User: The target, a Burkholderiaceae histidine kinase or one domain of it, is: MTVDLVAVADDVIEFYEPTAEEKGIVFDYRRTAPGAIEVHGDRNLLFEALANLVENAIKFAPDAGHVSVHVFHDATGFGITIADDGPGIAPEERQAVLRRFYRSEASRHTPGNGLGLSLTHAVAGMHGMSIRFNDVPTGCSVTLIRNSGAALIRMAD

The starting minibinder is: PSEELLRAIDEAADRVDEPRAKRLLKRMGKYIKENGLPEEKVEELIEDIKDIADEWAELKKAAQ

Modelled complex:
Amino acid sequence: MTVDLVAVADDVIEFYEPTAEEKGIVFDYRRTAPGAIEVHGDRNLLFEALANLVENAIKFAPDAGHVSVHVFHDATGFGITIADDGPGIAPEERQAVLRRFYRSEASRHTPGNGLGLSLTHAVAGMHGMSIRFNDVPTGCSVTLIRNSGAALIRMAD
Amino acid sequence: PSEELLRAIDEAADRVDEPRAKRLLKRMGKYIKENGLPEEKVEELIEDIKDIADEWAELKKAAQ
């Protein structure tokens, strides 16, 4: 089944805007893709994977904080970057969080929906995509990414 | 499609009480059965599925 990842992102943003508003979060959505981003997969699985990332960003952002979502498609590939200005995830914990339902000390005390990154990681892999933690000075920045015509070689450091 | 992977998904879906996660696990199983999965992804996904099930077992114990 062909899925438009841009349409999925649009739907996730619309779904979570009320939640972000309740927390006073500035919700920045930006798209630098020339058009539709077609992925072979399952729309509901992709929605839930992206929803989990967005929901976590809202959950960990401070009250009156910022969450950004950036959909991109360029010569090297496509993806969606979700960033927040919360406490973030320590670099040494990133691989453990991706591979297991591992909860950092900061996230153990924050209420959530229980999906975790393990389920999101599983769905991304099924669709030929991966999850990358970006190096940022503050907060957390995560990209759901697929490299155009290339293997998923950017998961390792 | 790998029978081990589909069995792991079915077992996880049976053990997970959270409706959203259970529904997603069942949908993953259906997708893999209908479309397959590249061989190089199978082992990692099995590990992910078992981790999901183990985490829910730990959450249930903590709730007691």

Where do they meet?

Expert: Binder helices 2 and 3 cover target L45, L115, L119, A122 and M126, a hydrophobic patch bordered by target D42, E48, R100 and H121. All structures and binding effects here are computed, not measured, and may be mistaken.

User: Edits are to the binder, and the best design so far serves as the parent sequence. What does A21H/L25F/M28L/L59D do?

Expert: Binder M28 rests on target L45 and M126, A21 and L59 graze target L115 and R103 respectively, and L25 has no stable contact. Computed binding falls sharply. No reliable pose emerges, so the cause is unclear.

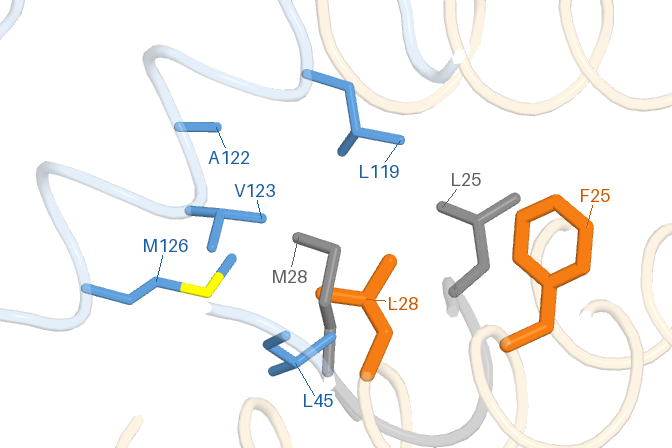
M28L and L25F near target L45, L119 and M126, with old side chains gray, new ones orange and target residues blue. Dashes in these pictures mark polar contacts in a single prediction; only those that persist from model to model count as bonds in the text.

User: And N35H/D51F/L59Y?

Expert: Binder D51 lies against target R100, while N35 and L59 skim target H40 and R103. This design outperforms in silico and becomes the parent sequence. F51 covers target R100, F101 and S118, Y59 reaches target R103, T110 and P111, and H35 has no lasting contact. The rings plausibly bury more surface.

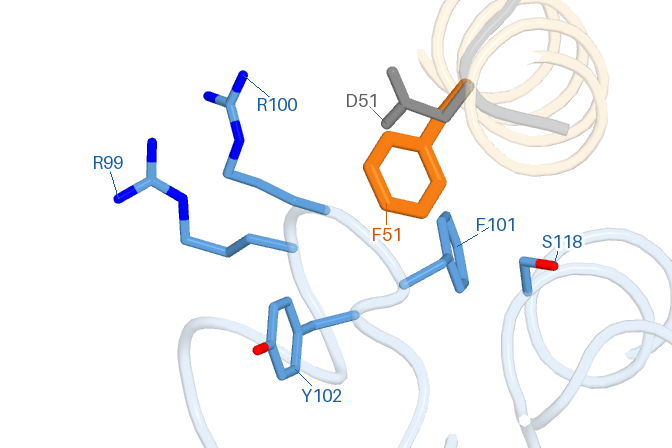
D51F with target R100, F101 and S118.

User: What about E18R/F51I/E55M/Y59F?

Expert: Binder F51 and Y59 hold those contacts, E55 brushes target residues 100–103, and E18 is free. Predicted affinity decreases. M55 meets target G114 and R18 grazes G112, but I51 hardly reaches target R100 and F59 keeps only P111. Lost packing may be responsible.

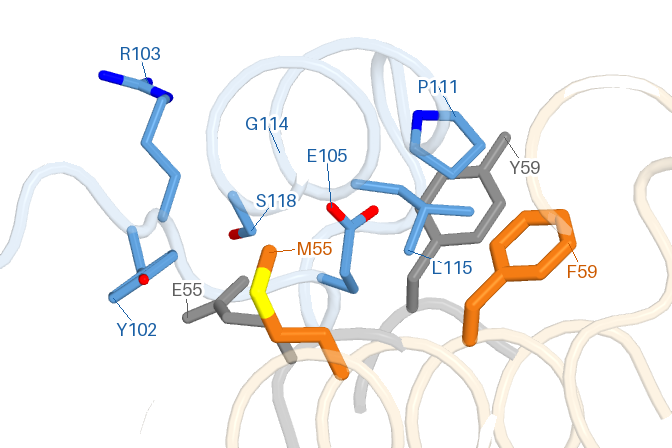
Y59F and E55M with target R103, P111 and G114.

User: How does A21Y/L45F/D48Q/E55Y fare?

Expert: Binder A21 touches target L115, L45 sits on target A122 and M126, D48 contacts A122 and hydrogen-bonds to target H121, and E55 is loosely engaged. The calculation disfavors it. Both tyrosines add contacts around target L115, F45 keeps its partners, and Q48 retains only H121. Crowding or the lost charge at 48 could outweigh the additions.

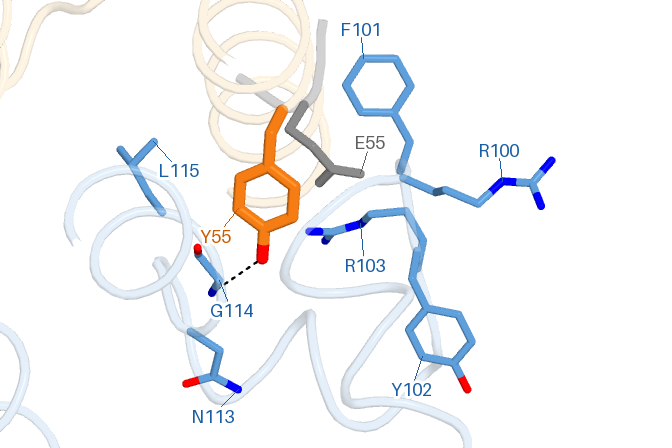
E55Y with target F101, G114 and L115.

User: And L24F/L37K/L45F/Y59L?

Expert: Binder L24 contacts target E48 and L119, L37 and L45 share target M126, and Y59 lies by target P111. It underperforms badly in silico. There is no dependable pose; extra bulk and charge may disrupt the hydrophobic patch.

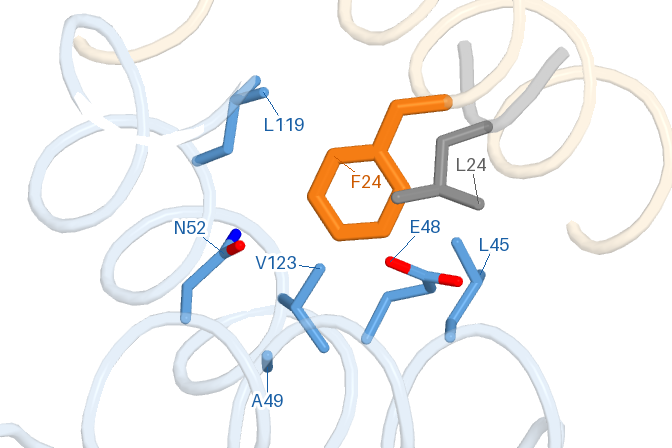
L24F with target L45, E48 and L119.

User: What happens with E55L/Y59F?

Expert: Binder E55 skims target residues 100–103, and Y59 contacts target R103, T110 and P111. Computed binding goes up, making this the parent sequence. L55 settles on target L115 while F59 disengages, so the leucine pairing is the likelier, though unisolated, cause.

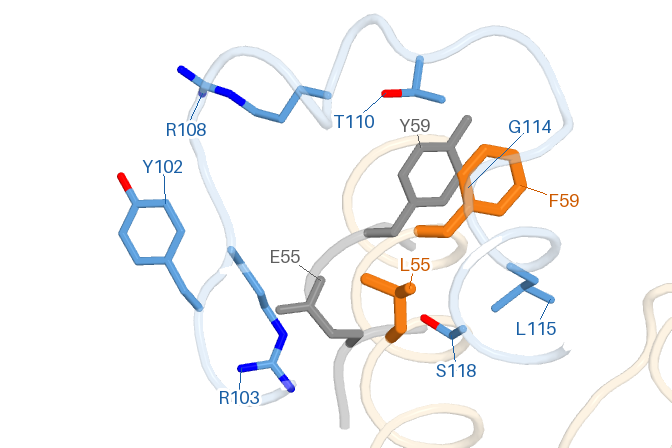
Y59F and E55L with target R103, T110 and L115.

User: And E40R/E47I?

Expert: Binder E40 has no regular partner, and E47 forms a salt bridge with target R100. Predicted affinity is essentially unchanged, so the parent sequence stays. R40 remains free and I47 leans on target R100, suggesting that bridge is replaceable.

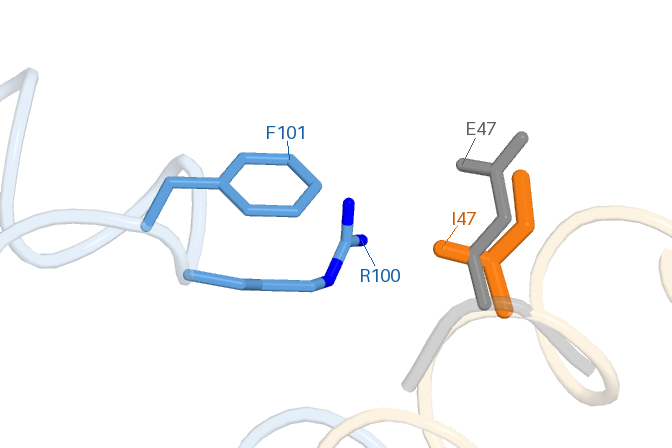
E47I with target R100 and F101.

User: What of K41L/D48T/F51W?

Expert: Binder K41 hydrogen-bonds to the target M126 backbone, D48 pairs with target R100 and H121, and F51 covers target R100, F101 and S118. These edits are predicted to impair binding. L41 and T48 lose those polar bonds, a plausible cost, and W51 trades target S118 for R99.

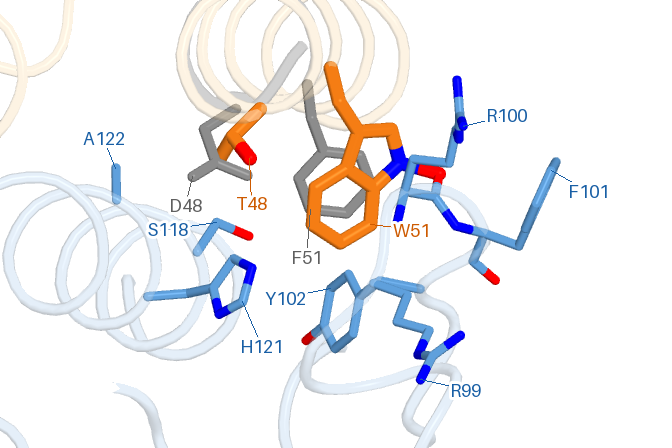
F51W and D48T with target R100, S118 and H121.

User: And E18D/P38E/L45V/I52L?

Expert: Binder L45 rests on target A122 and M126, and I52 on target S118 and L119; E18 grazes target L115 and P38 is free. Predicted affinity drops steeply. V45 loses target A122 and L52 loses S118, while the loop contacts are unchanged. The central fit probably loosens.

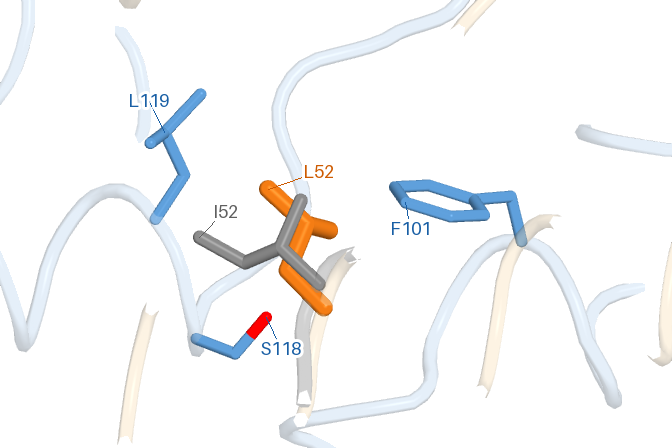
I52L with target S118 and L119, the old binder overlaid on the new pose.

User: How about E40N/D48S/F51N?

Expert: Binder D48 and F51 both engage target R100, along with H121 and F101 respectively; E40 is free. The calculation strongly disfavors this design. S48 barely reaches target H121, and N51 swaps its packing for a hydrogen bond to the target R99 backbone. Smaller polar residues seem unable to fill this edge.

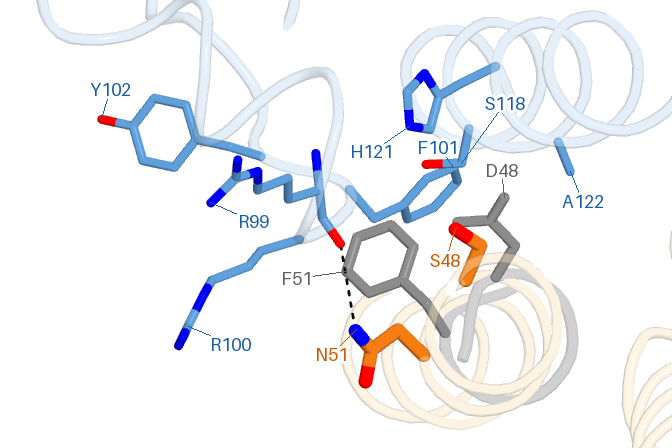
F51N and D48S with target R99, R100 and H121.

User: And R20Y/F51H/I52N?

Expert: Binder R20 forms salt bridges with target E48 and E55 and a hydrogen bond with target N52; F51 and I52 share target S118. Computed binding plunges. No trustworthy pose remains, perhaps because charge pairing and hydrophobic packing are removed together.

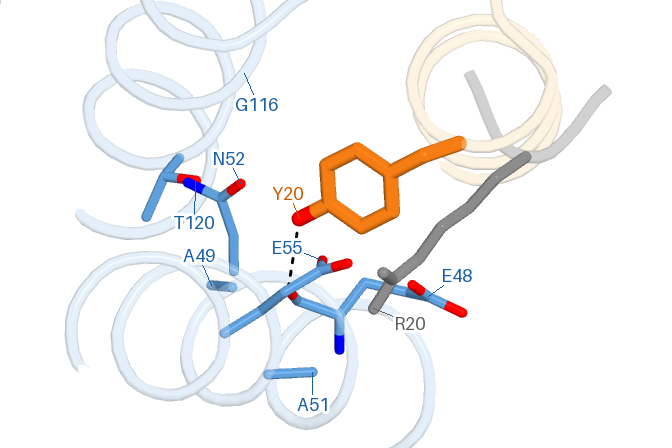
R20Y with target E48, N52 and E55.

User: What does A21L/R23Y do?

Expert: Binder A21 skims target L115 and L119, and R23 pairs with target E48. The design underperforms by a wide margin in silico. The pose shifts, with L21 on target L115 and Y23 hydrogen-bonded to target N44. Either added bulk or the lost salt bridge could displace it.

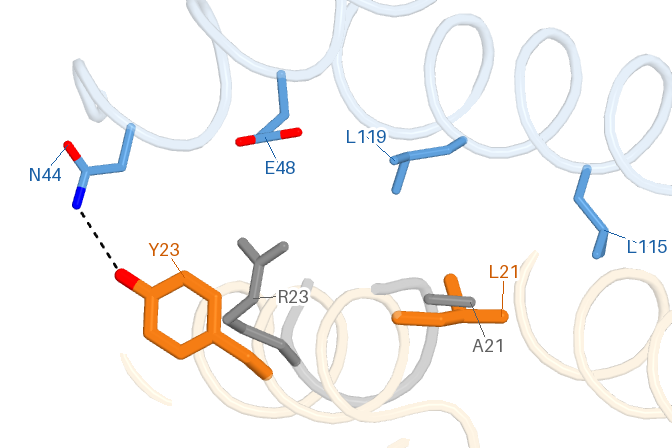
A21L and R23Y with target N44, E48 and L115.

User: And E40N/E47Q/D48E?

Expert: Binder E47 and D48 both form salt bridges with target R100, and E40 is free. Computed binding goes down. Both bridges vanish, although E48 on the binder hydrogen-bonds to target H121 and A122. Binder L55 also leaves target L115, so the longer acid may reposition the helix.

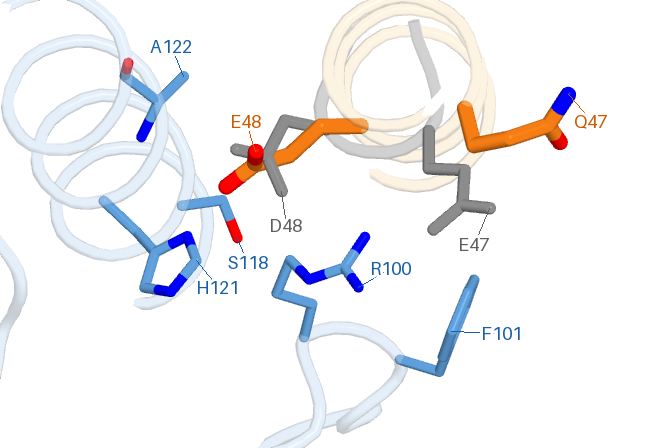
D48E and E47Q with target R100, H121 and A122.

User: What about R15L/L24I/K41R/F59Y?

Expert: Binder L24 contacts target E48 and L119, K41 bonds to the target M126 backbone, and R15 and F59 are free. The calculation favors this design, which becomes the parent sequence. I24 keeps its partners, and R41 keeps its bond and reaches target G128, though it nears the like-charged target R146. L15 and Y59 remain free. These modest differences do not clearly explain the gain.

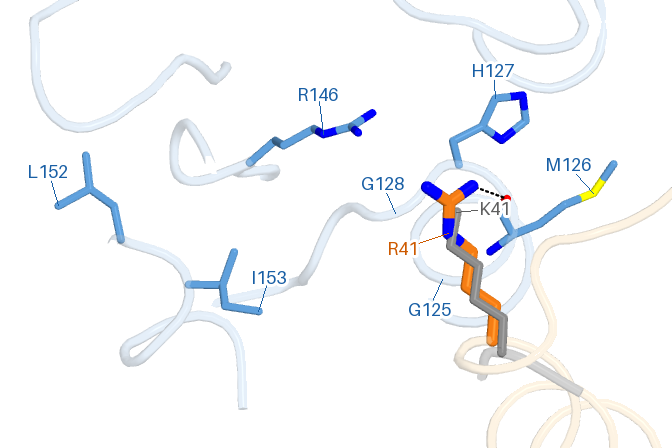
K41R with target M126, G128 and R146.

User: And R20N/R27Q/L45I?

Expert: Binder R20 pairs with target E48 and E55, R27 pairs with target D42, and L45 covers target A122 and M126. Predicted affinity decreases. N20 disengages, Q27 hydrogen-bonds to target D42, and I45 trades target A122 for G125. Neutral amides probably suit this acidic edge less well.

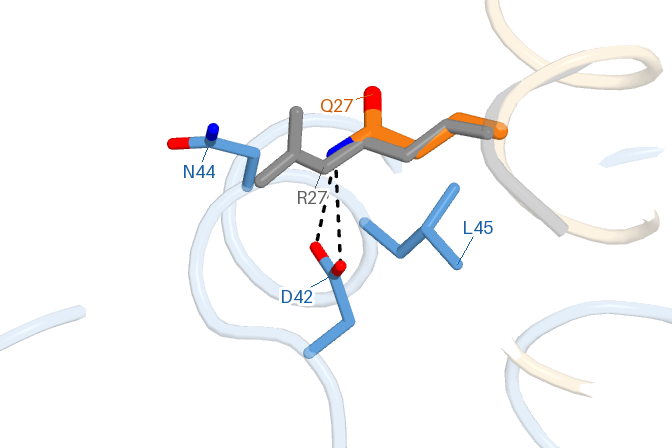
R27Q with target D42, N44 and L45.

User: How does L45K/L55M/Y59F fare?

Expert: Binder L45 sits on target A122 and M126, L55 sits on target L115, and Y59 is free. It is predicted to impair binding greatly. K45 loses target A122, M55 and F59 make only glancing contacts, and binder D48 releases target H121. Charge on the hydrophobic patch is a likely contributor.

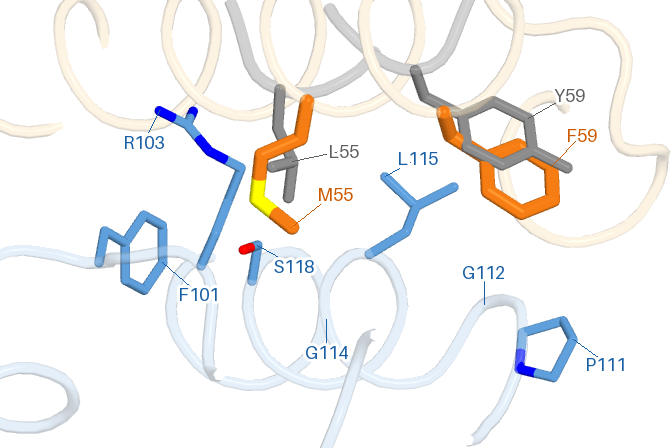
L55M and Y59F with target G112, G114 and L115.

User: And R20E/R23L/R27L/I52A?

Expert: The three binder arginines pair with target D42, E48 and E55, while I52 covers target S118 and L119. Computed binding falls heavily. Those salt bridges disappear, A52 loses target S118, and E20 faces target E48 and E55, where it is presumably repelled.

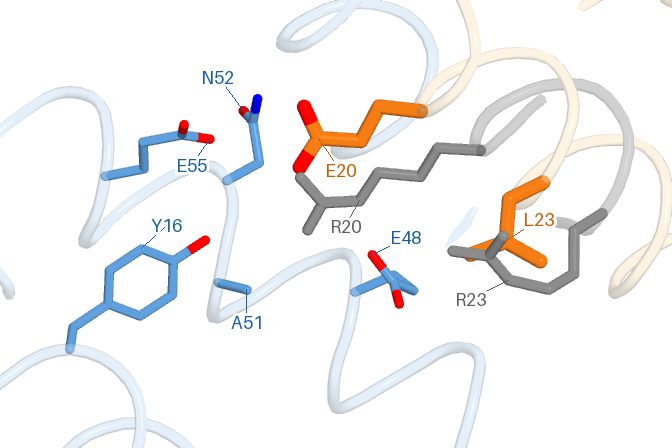
R20E and R23L with target E48 and E55.

User: What about R20P/H35M/R41P?

Expert: Binder R20 engages target E48, N52 and E55, H35 touches target M1, and R41 bonds to the target M126 backbone. Predicted affinity decreases sharply. M35 keeps its contact, but the prolines lose both arginines' bonds and may also distort their helices.

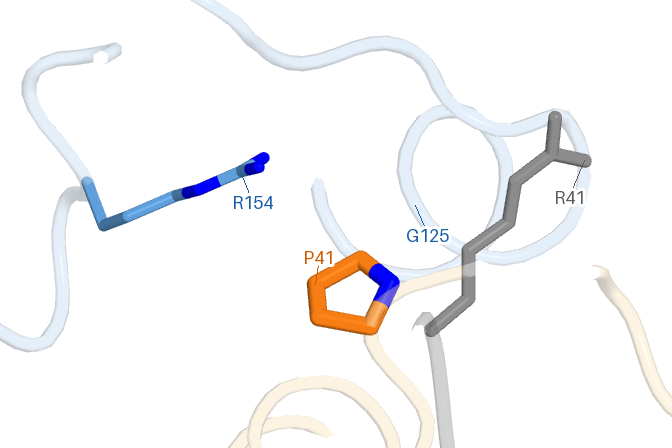
R41P with target G125 and R154, the old binder overlaid on the new pose.

User: Which design is best overall?

Expert: The one carrying R15L/L24I/N35H/K41R/D51F/E55L/L59Y. It far outperforms the start in silico, with a confidently predicted interface: PSEELLRAIDEAADLVDEPRAKRILKRMGKYIKEHGLPEERVEELIEDIKFIADLWAEYKKAAQ

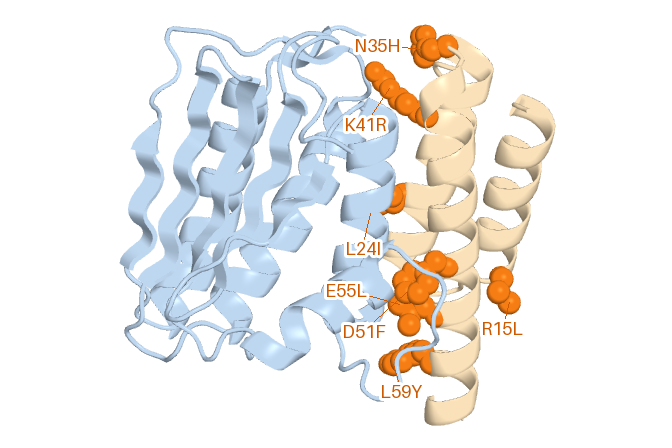
The final complex, target pale blue and binder pale orange, with changed side chains as orange spheres.

User: What does this target want from a binder?

Expert: The predictions favor a hydrophobic center with matched polar edges, though grouped edits leave individual contributions uncertain. Binder I24, M28, L45, I52 and L55 cover target L45, L115, L119, A122 and M126, with Y31 and L37 also on M126.

On one side, binder arginines at 20, 23 and 27 meet target E55, E48 and D42. On the other, the favored residues are aspartate at 48 for target H121, phenylalanine at 51 for target R100 and S118, and a long basic side chain at 41 for the target M126 backbone.

The calculations disfavor designs that remove those arginines, enlarge binder A21, put proline in the helices, or replace binder L45, D48, F51 or I52, even with similar residues.